Biochemist: What surface does the binder cover on this target, a DUF2750 domain-containing protein from Chitinophaga?

Structural biologist: It lies across a patch of strands and loops, with a helical stretch at one side, where exposed hydrophobic groups mingle with charged ones. Every structure and outcome here is a model's prediction, and none is a laboratory measurement.

Biochemist: The target sequence is: MNEHKVQSILKLSKEERYGYFVDKIVDFEKVWGLNNDGWAILGDQENSTVMPFWPEEHFAERCISEEWKGYKPQAISLQDFLDKWLPGMEKDNRLVAVFYFPELKENIIISPQELKSAIQEGQKEYL

The starting minibinder is: SLGFIFLGYYPFVEDEGDRDRWKEIADRLAKPDELSPEEREALEKEGRALFEKHREEIFALARDWDPDR

Co-folded model of the target and the binder:
Amino acid sequence: MNEHKVQSILKLSKEERYGYFVDKIVDFEKVWGLNNDGWAILGDQENSTVMPFWPEEHFAERCISEEWKGYKPQAISLQDFLDKWLPGMEKDNRLVAVFYFPELKENIIISPQELKSAIQEGQKEYL
Amino acid sequence: SLGFIFLGYYPFVEDEGDRDRWKEIADRLAKPDELSPEEREALEKEGRALFEKHREEIFALARDWDPDR
């Protein structure tokens, strides 16, 4: 069941996956990360710390693999994400992996400020 | 198997020799059509060993961050 949804999402463009992410977290008022006594991180070629987030629990859960053994999905309220997480990540020079998929060579990696702006724009259109 | 998560971890490793070898492994695994199955298996085994050797060093960064700080 969820695998069919995952395969459909993987066929989308970057722009479509990004839009899906923003629409869903605005609608559900929560964002999902992975935690195991600390929040999951990635690196990138520019030696930056990147933090991955997902719009729905099952998308995060399916990424739990050998590298993230023992991690569990954990919800973050959208209000906390906007008020604490994105500003704190910006302060600490951490980037966001939006709707991360291990199957994709090129995931969406952007600044916390850029994502915050996109979410706030989505909130206007949702209301 | 070693996914694209593995490809991004090498910069966090302090030991220069291990960091350089890890990057080489990641670069080769990113081009799987250039590898025999035997070569791929050997690189994945070495990569997993490097990951396990440095796992605590890498994940200390995750433990030291808190949105409320």

Each mutation is in the binder, and each mutant is compared with the incumbent, the best design so far. What does W65->L do in the C-terminal loop?

Structural biologist: It is computed to be unfavorable. The tryptophan nestles among the target's M51, W85, G88, M89, D92 and R94, and hydrogen bonds to D92. With leucine, the binder cannot be placed reliably. Leucine has neither the broad ring nor its NH donor, so an anchor is probably lost.

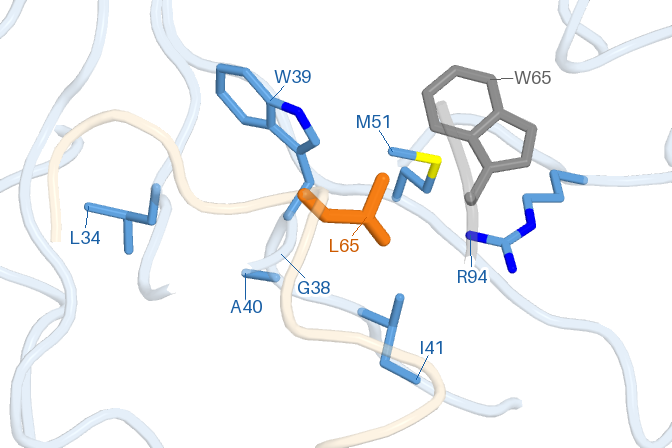
W65->L laid onto the earlier pose near target W39, I41, M51 and R94, with the old side chain gray, the new one orange and target residues blue. Only one of the repeated predictions is pictured each time, with dashes for its possible hydrogen bonds; the text goes by what most predictions agree on, which may be fewer bonds.

Biochemist: What about F4->L, in the first helix?

Structural biologist: That is computed to be favorable, and the mutant becomes the incumbent. Phenylalanine lies against the target loop from P102 to K105, whereas leucine only grazes target E67. Reduced contact doesn't explain the gain, though a smaller side chain might let the helix settle more easily.

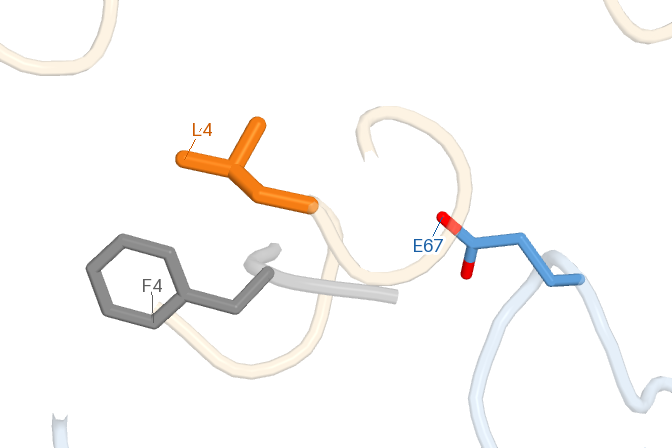
F4->L beside target E67, with the old binder laid onto the new pose.

Biochemist: And the same exchange nearby, F6->L?

Structural biologist: Here the change is computed to be strongly unfavorable. F6 rests against target E67 and hydrogen bonds to it through the backbone, while the mutant has no dependable pose. Leucine has the same backbone groups, so I suspect the ring helps hold this segment in position.

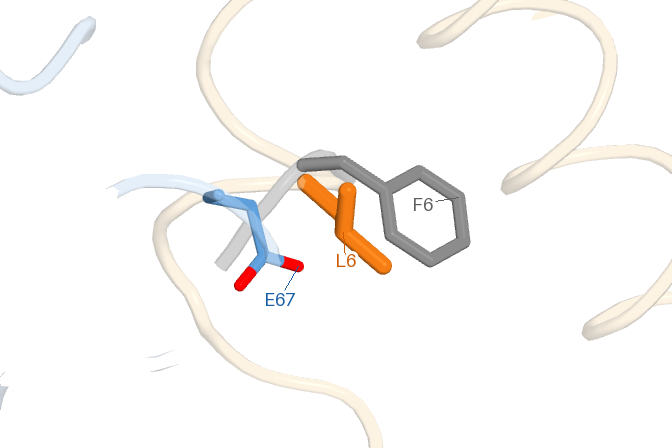
F6->L next to target E67.

Biochemist: How does A42->E fare in the binder's third helix?

Structural biologist: Unfavorably, according to the computation. Neither alanine nor glutamate keeps in touch with the target, so the interface offers no explanation. The added charge may be unwelcome among the binder's own neighboring glutamates.

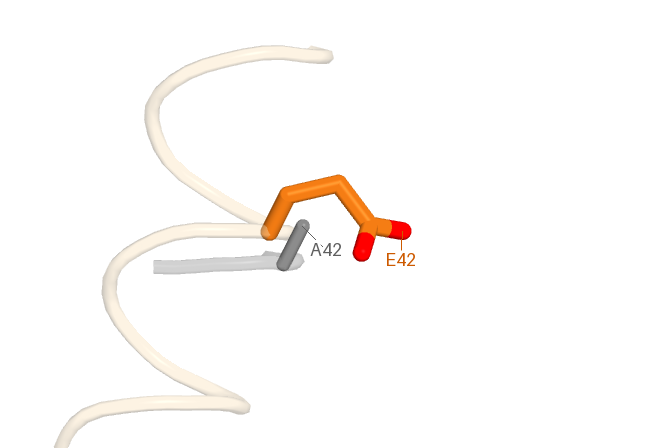
A42->E, with no target residue close enough to draw.

Biochemist: Suppose we put a positive charge in the first helix, with F6->R?

Structural biologist: The mutant is computed to be unfavorable. Arginine could in principle pair with target E67, but the phenylalanine's contact gives way to an uncertain placement of the binder. With leucine also losing, the aromatic shape seems more useful here than hydrophobicity or complementary charge alone.

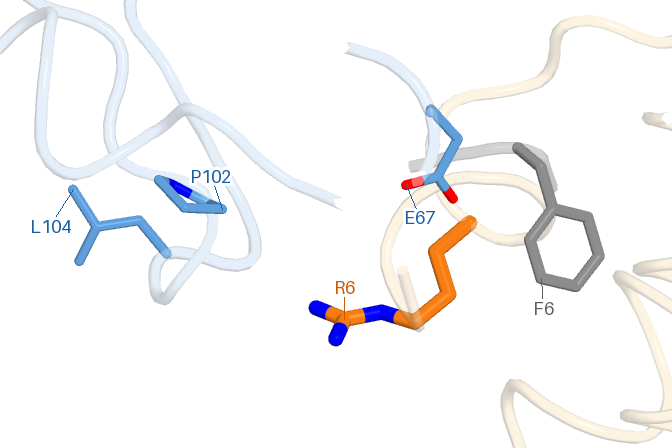
F6->R laid onto the earlier pose, near target E67, P102 and L104.

Biochemist: What comes of D68->E, near the C-terminus?

Structural biologist: A favorable computed result, so it joins L4 in the incumbent. Aspartate already forms a salt bridge with target K84. Glutamate keeps that bridge and also lies against the lysine, presumably because its extra methylene gives it more reach and some nonpolar surface.

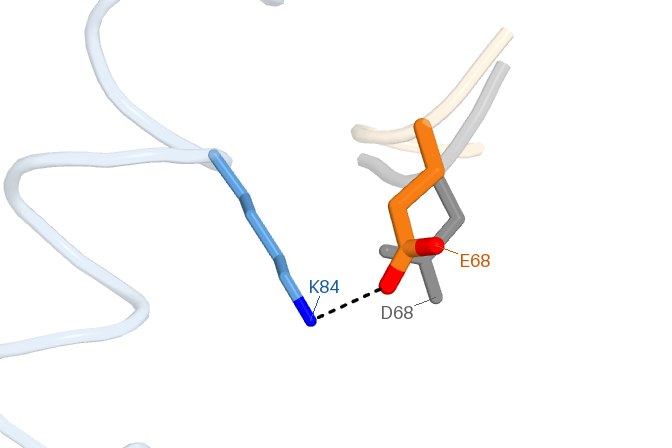
D68->E beside target K84.

Biochemist: How does A42->E behave on this updated background?

Structural biologist: Again it is computed to be unfavorable. The binder's position 42 still has no lasting contact with the target, with either side chain. Elsewhere, binder P67 loses its packing against target K84, but how the two changes are connected is unclear.

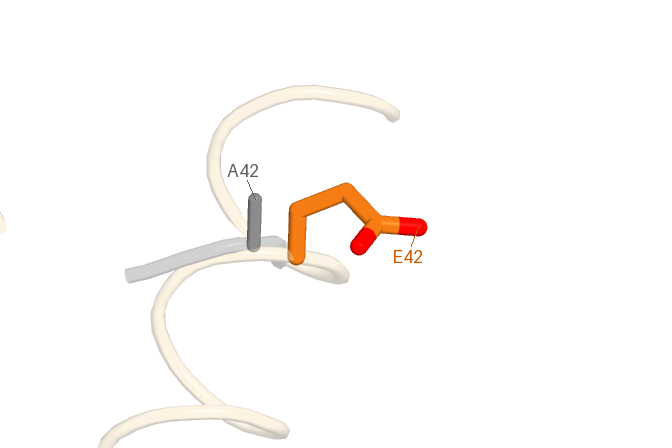
A42->E on the updated binder, with no target residue within drawing range.

Biochemist: What happens when G8->L adds a side chain to the first helix?

Structural biologist: The effect is computed to be unfavorable. Glycine only brushes the target's G43 and D44, while leucine packs against target L42 and makes a backbone hydrogen bond with G43. However, binder I5 and F6 lose their backbone bonds to target E67, and binder Y9 comes off target I41. The bulk seems to win local contact at its neighbors' expense.

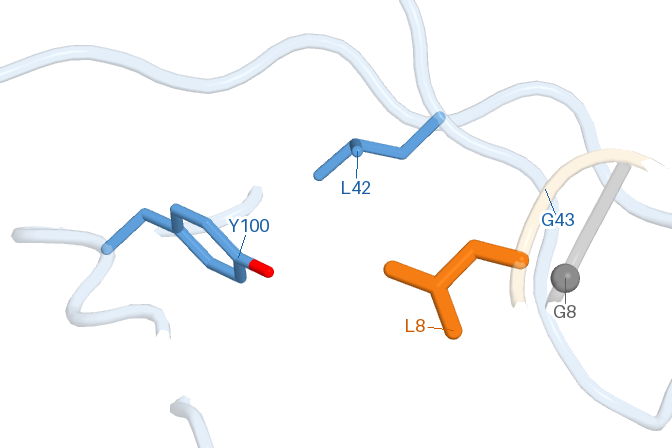
G8->L among target L42, G43 and Y100.

Biochemist: And A30->V, in the second helix?

Structural biologist: This one is computed to be highly favorable and is carried forward. Alanine has no stable contact, but valine reaches target Q45, and the pose shifts. Binder S1 gains a backbone hydrogen bond with target P102, while binder L4 gains one with G43 and packs on the target's L42. In exchange, binder I5 and F6 give up their backbone bonds to target E67, and I5 leaves target Y100. The benefit may owe as much to this reseating as to the valine's own contact.

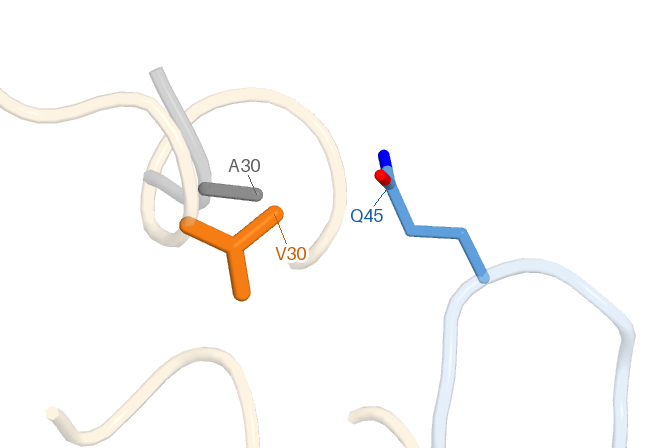
A30->V near target Q45, with the old binder laid onto the new pose.

Biochemist: Back in the C-terminal loop, what does P67->D do?

Structural biologist: It is computed to be very unfavorable. Proline sits against target W85, and aspartate finds no steady partner. Binder W65 also loses the target's W85 and M89, and binder R63 loses G38. New contacts, including a salt bridge from binder R69 to target D92, don't compensate. Proline probably supplies both a nonpolar face and the stiffness that positions W65.

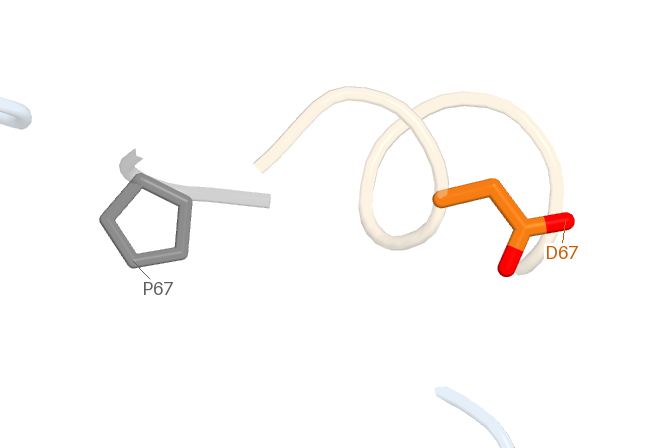
P67->D, with the old binder laid onto the new pose and no target residue near enough to draw.

Biochemist: How about L4->R?

Structural biologist: The computation makes that unfavorable. In the incumbent's pose, leucine packs against the target's L42 and Y100 and forms a backbone bond with G43. Arginine keeps the L42 contact and that bond, and adds a hydrogen bond to G43's backbone, but loses Y100. A compact nonpolar group apparently suits this spot better.

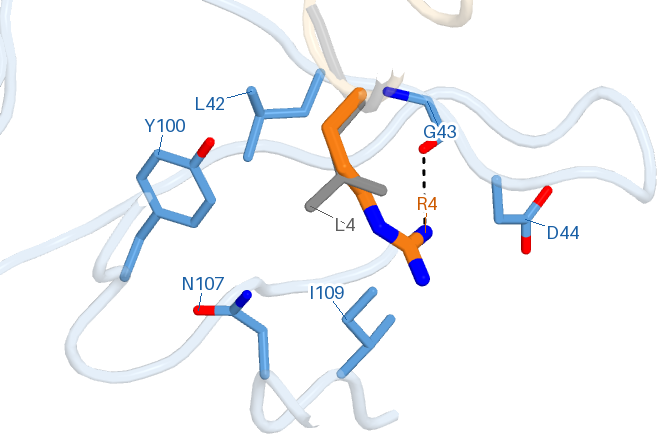
L4->R among target L42, G43, D44, Y100 and N107.

Biochemist: What is the outcome of R63->N, at the end of the third helix?

Structural biologist: It is computed to be favorable, giving a new incumbent. Arginine lies against the target's D37 and G38 and hydrogen bonds to the backbone of N36. Asparagine keeps the packing without that bond. The contacts don't account for the gain, although a short polar residue may fit a helix end beside this loop more comfortably.

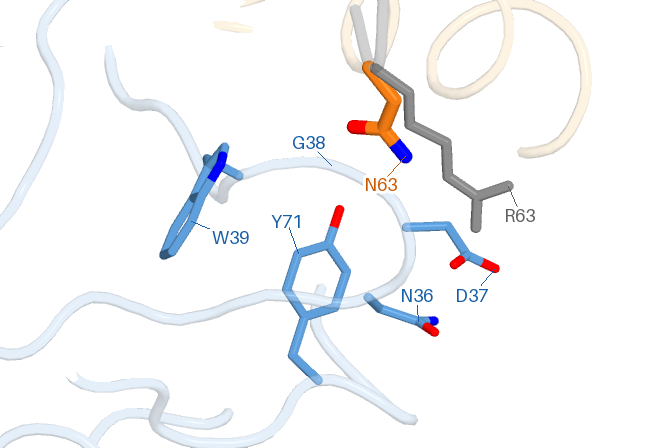
R63->N by the target loop from N36 to W39, with Y71 also drawn.

Biochemist: Does the hydroxyl added by F12->Y matter?

Structural biologist: It is computed to be roughly neutral, so the incumbent stays. Phenylalanine now just skims target I41, and tyrosine lightly touches I41, T49 and R94. Binder N63 gains a hydrogen bond to target N36's backbone, while the binder's F6 and E52 lose their contacts with target E67 and K69, respectively. Position 12 looks peripheral in this pose.

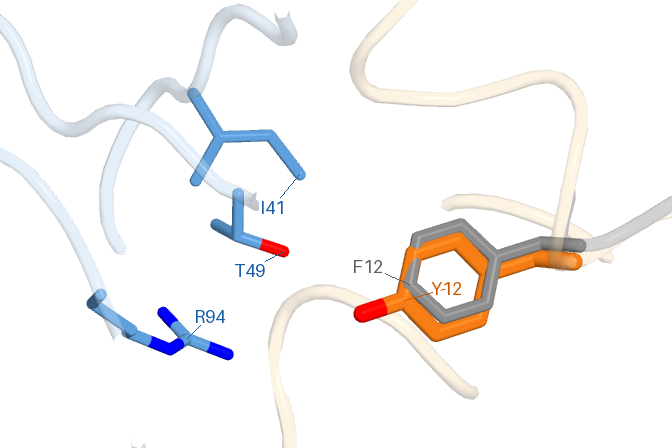
F12->Y near target I41, T49 and R94.

Biochemist: What does R48->L do in the third helix?

Structural biologist: Removing that charge is computed to be unfavorable. Arginine both packs against the target's E66 and E67 and forms salt bridges with them. Leucine keeps only the packing, and a new backbone bond from binder S1 to target Y100 doesn't make up the difference. This acidic patch appears to want a positive partner.

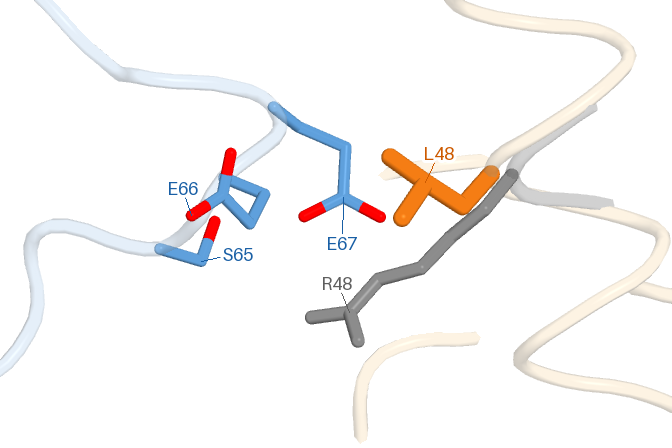
R48->L facing target S65, E66 and E67.

Biochemist: And N63->L?

Structural biologist: By a wide margin, it is computed to be unfavorable. Asparagine touches the target's D37 and G38, leucine only D37, and the pose moves. Binder S1 and L4 lose their backbone bonds to target P102 and G43, and L4 leaves the target's L42. Older contacts return, such as binder I5 with target Y100, so the reseating seen with V30 is partly undone. A branched hydrophobe may fit this polar loop poorly compared with arginine or asparagine.

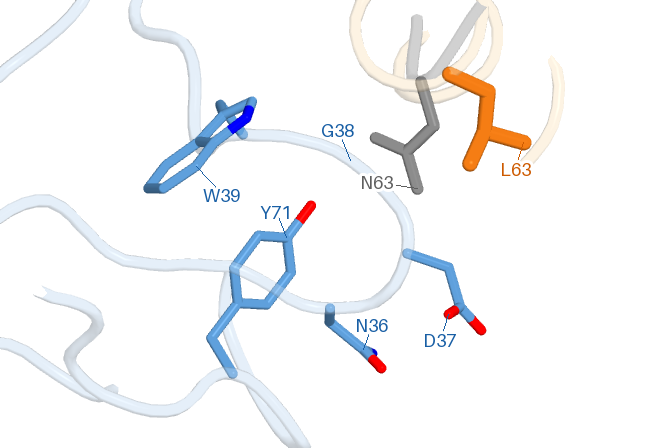
N63->L beside target N36, D37, G38, W39 and Y71.

Biochemist: What about shortening an acid in the third helix, with E52->D?

Structural biologist: The computed outcome is essentially unchanged, and the incumbent keeps its glutamate. Aspartate loses the salt bridge to target K69. Binder R55 also parts from K69, relieving a close approach of like charges, and binder N63 gains a hydrogen bond to target Y71. These effects may cancel.

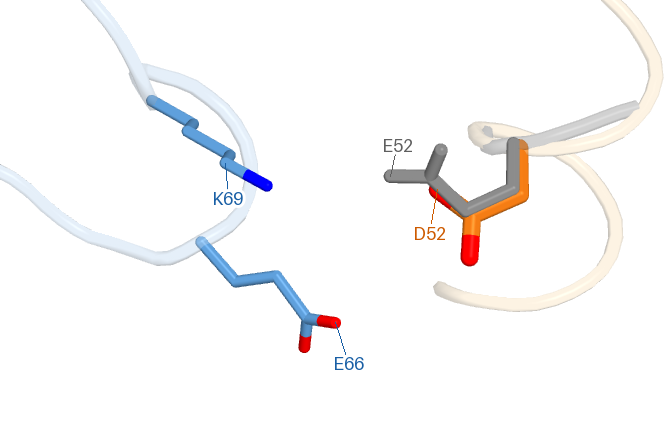
E52->D near target E66 and K69.

Biochemist: Which design comes out best overall?

Structural biologist: The one carrying F4->L, D68->E, A30->V and R63->N. It is computed to be far more favorable than the start, with a confidently predicted interface.

Its sequence is: SLGLIFLGYYPFVEDEGDRDRWKEIADRLVKPDELSPEEREALEKEGRALFEKHREEIFALANDWDPER

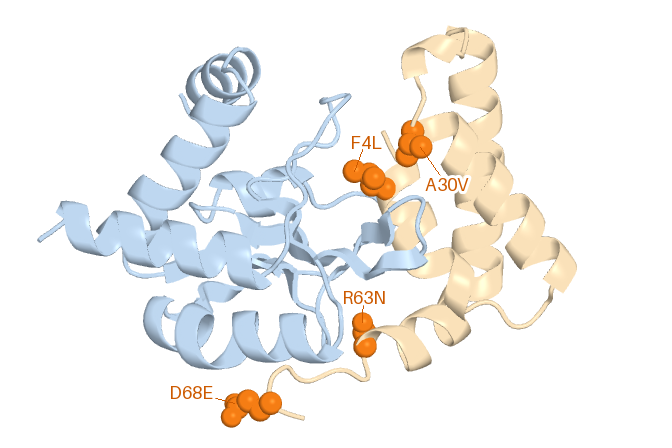
The whole final complex, with the target pale blue, the binder pale orange and side chains that differ from the start as orange spheres.

Biochemist: So what does this target want from a binder?

Structural biologist: The predictions favor a nonpolar first helix against the target strand around L42 and G43. On the binder, that means leucine at 4, phenylalanine at 6 beside target E67, and glycine rather than leucine at 8. I5 and Y9 also contact the target there, though neither is varied. Valine at binder position 30, against target Q45, accompanies the preferred pose.

At the other end, they favor binder W65 in the target's pocket of M51, W85 and M89, supported by binder P67, with asparagine at 63 beside target D37 and G38. Charges do well where they have partners: binder R48 against target E66 and E67, and binder E68 against target K84. The binder's positions 12 and 52 tolerate the conservative swaps tried.

The predictions argue against replacing the binder's rings at 6, 65 and 67, against leucine at 48 or 63, and against arginine at 4 or glutamate at 42. An extra local contact is no guarantee of a better predicted interface, so judge each mutation by what happens to the whole pose.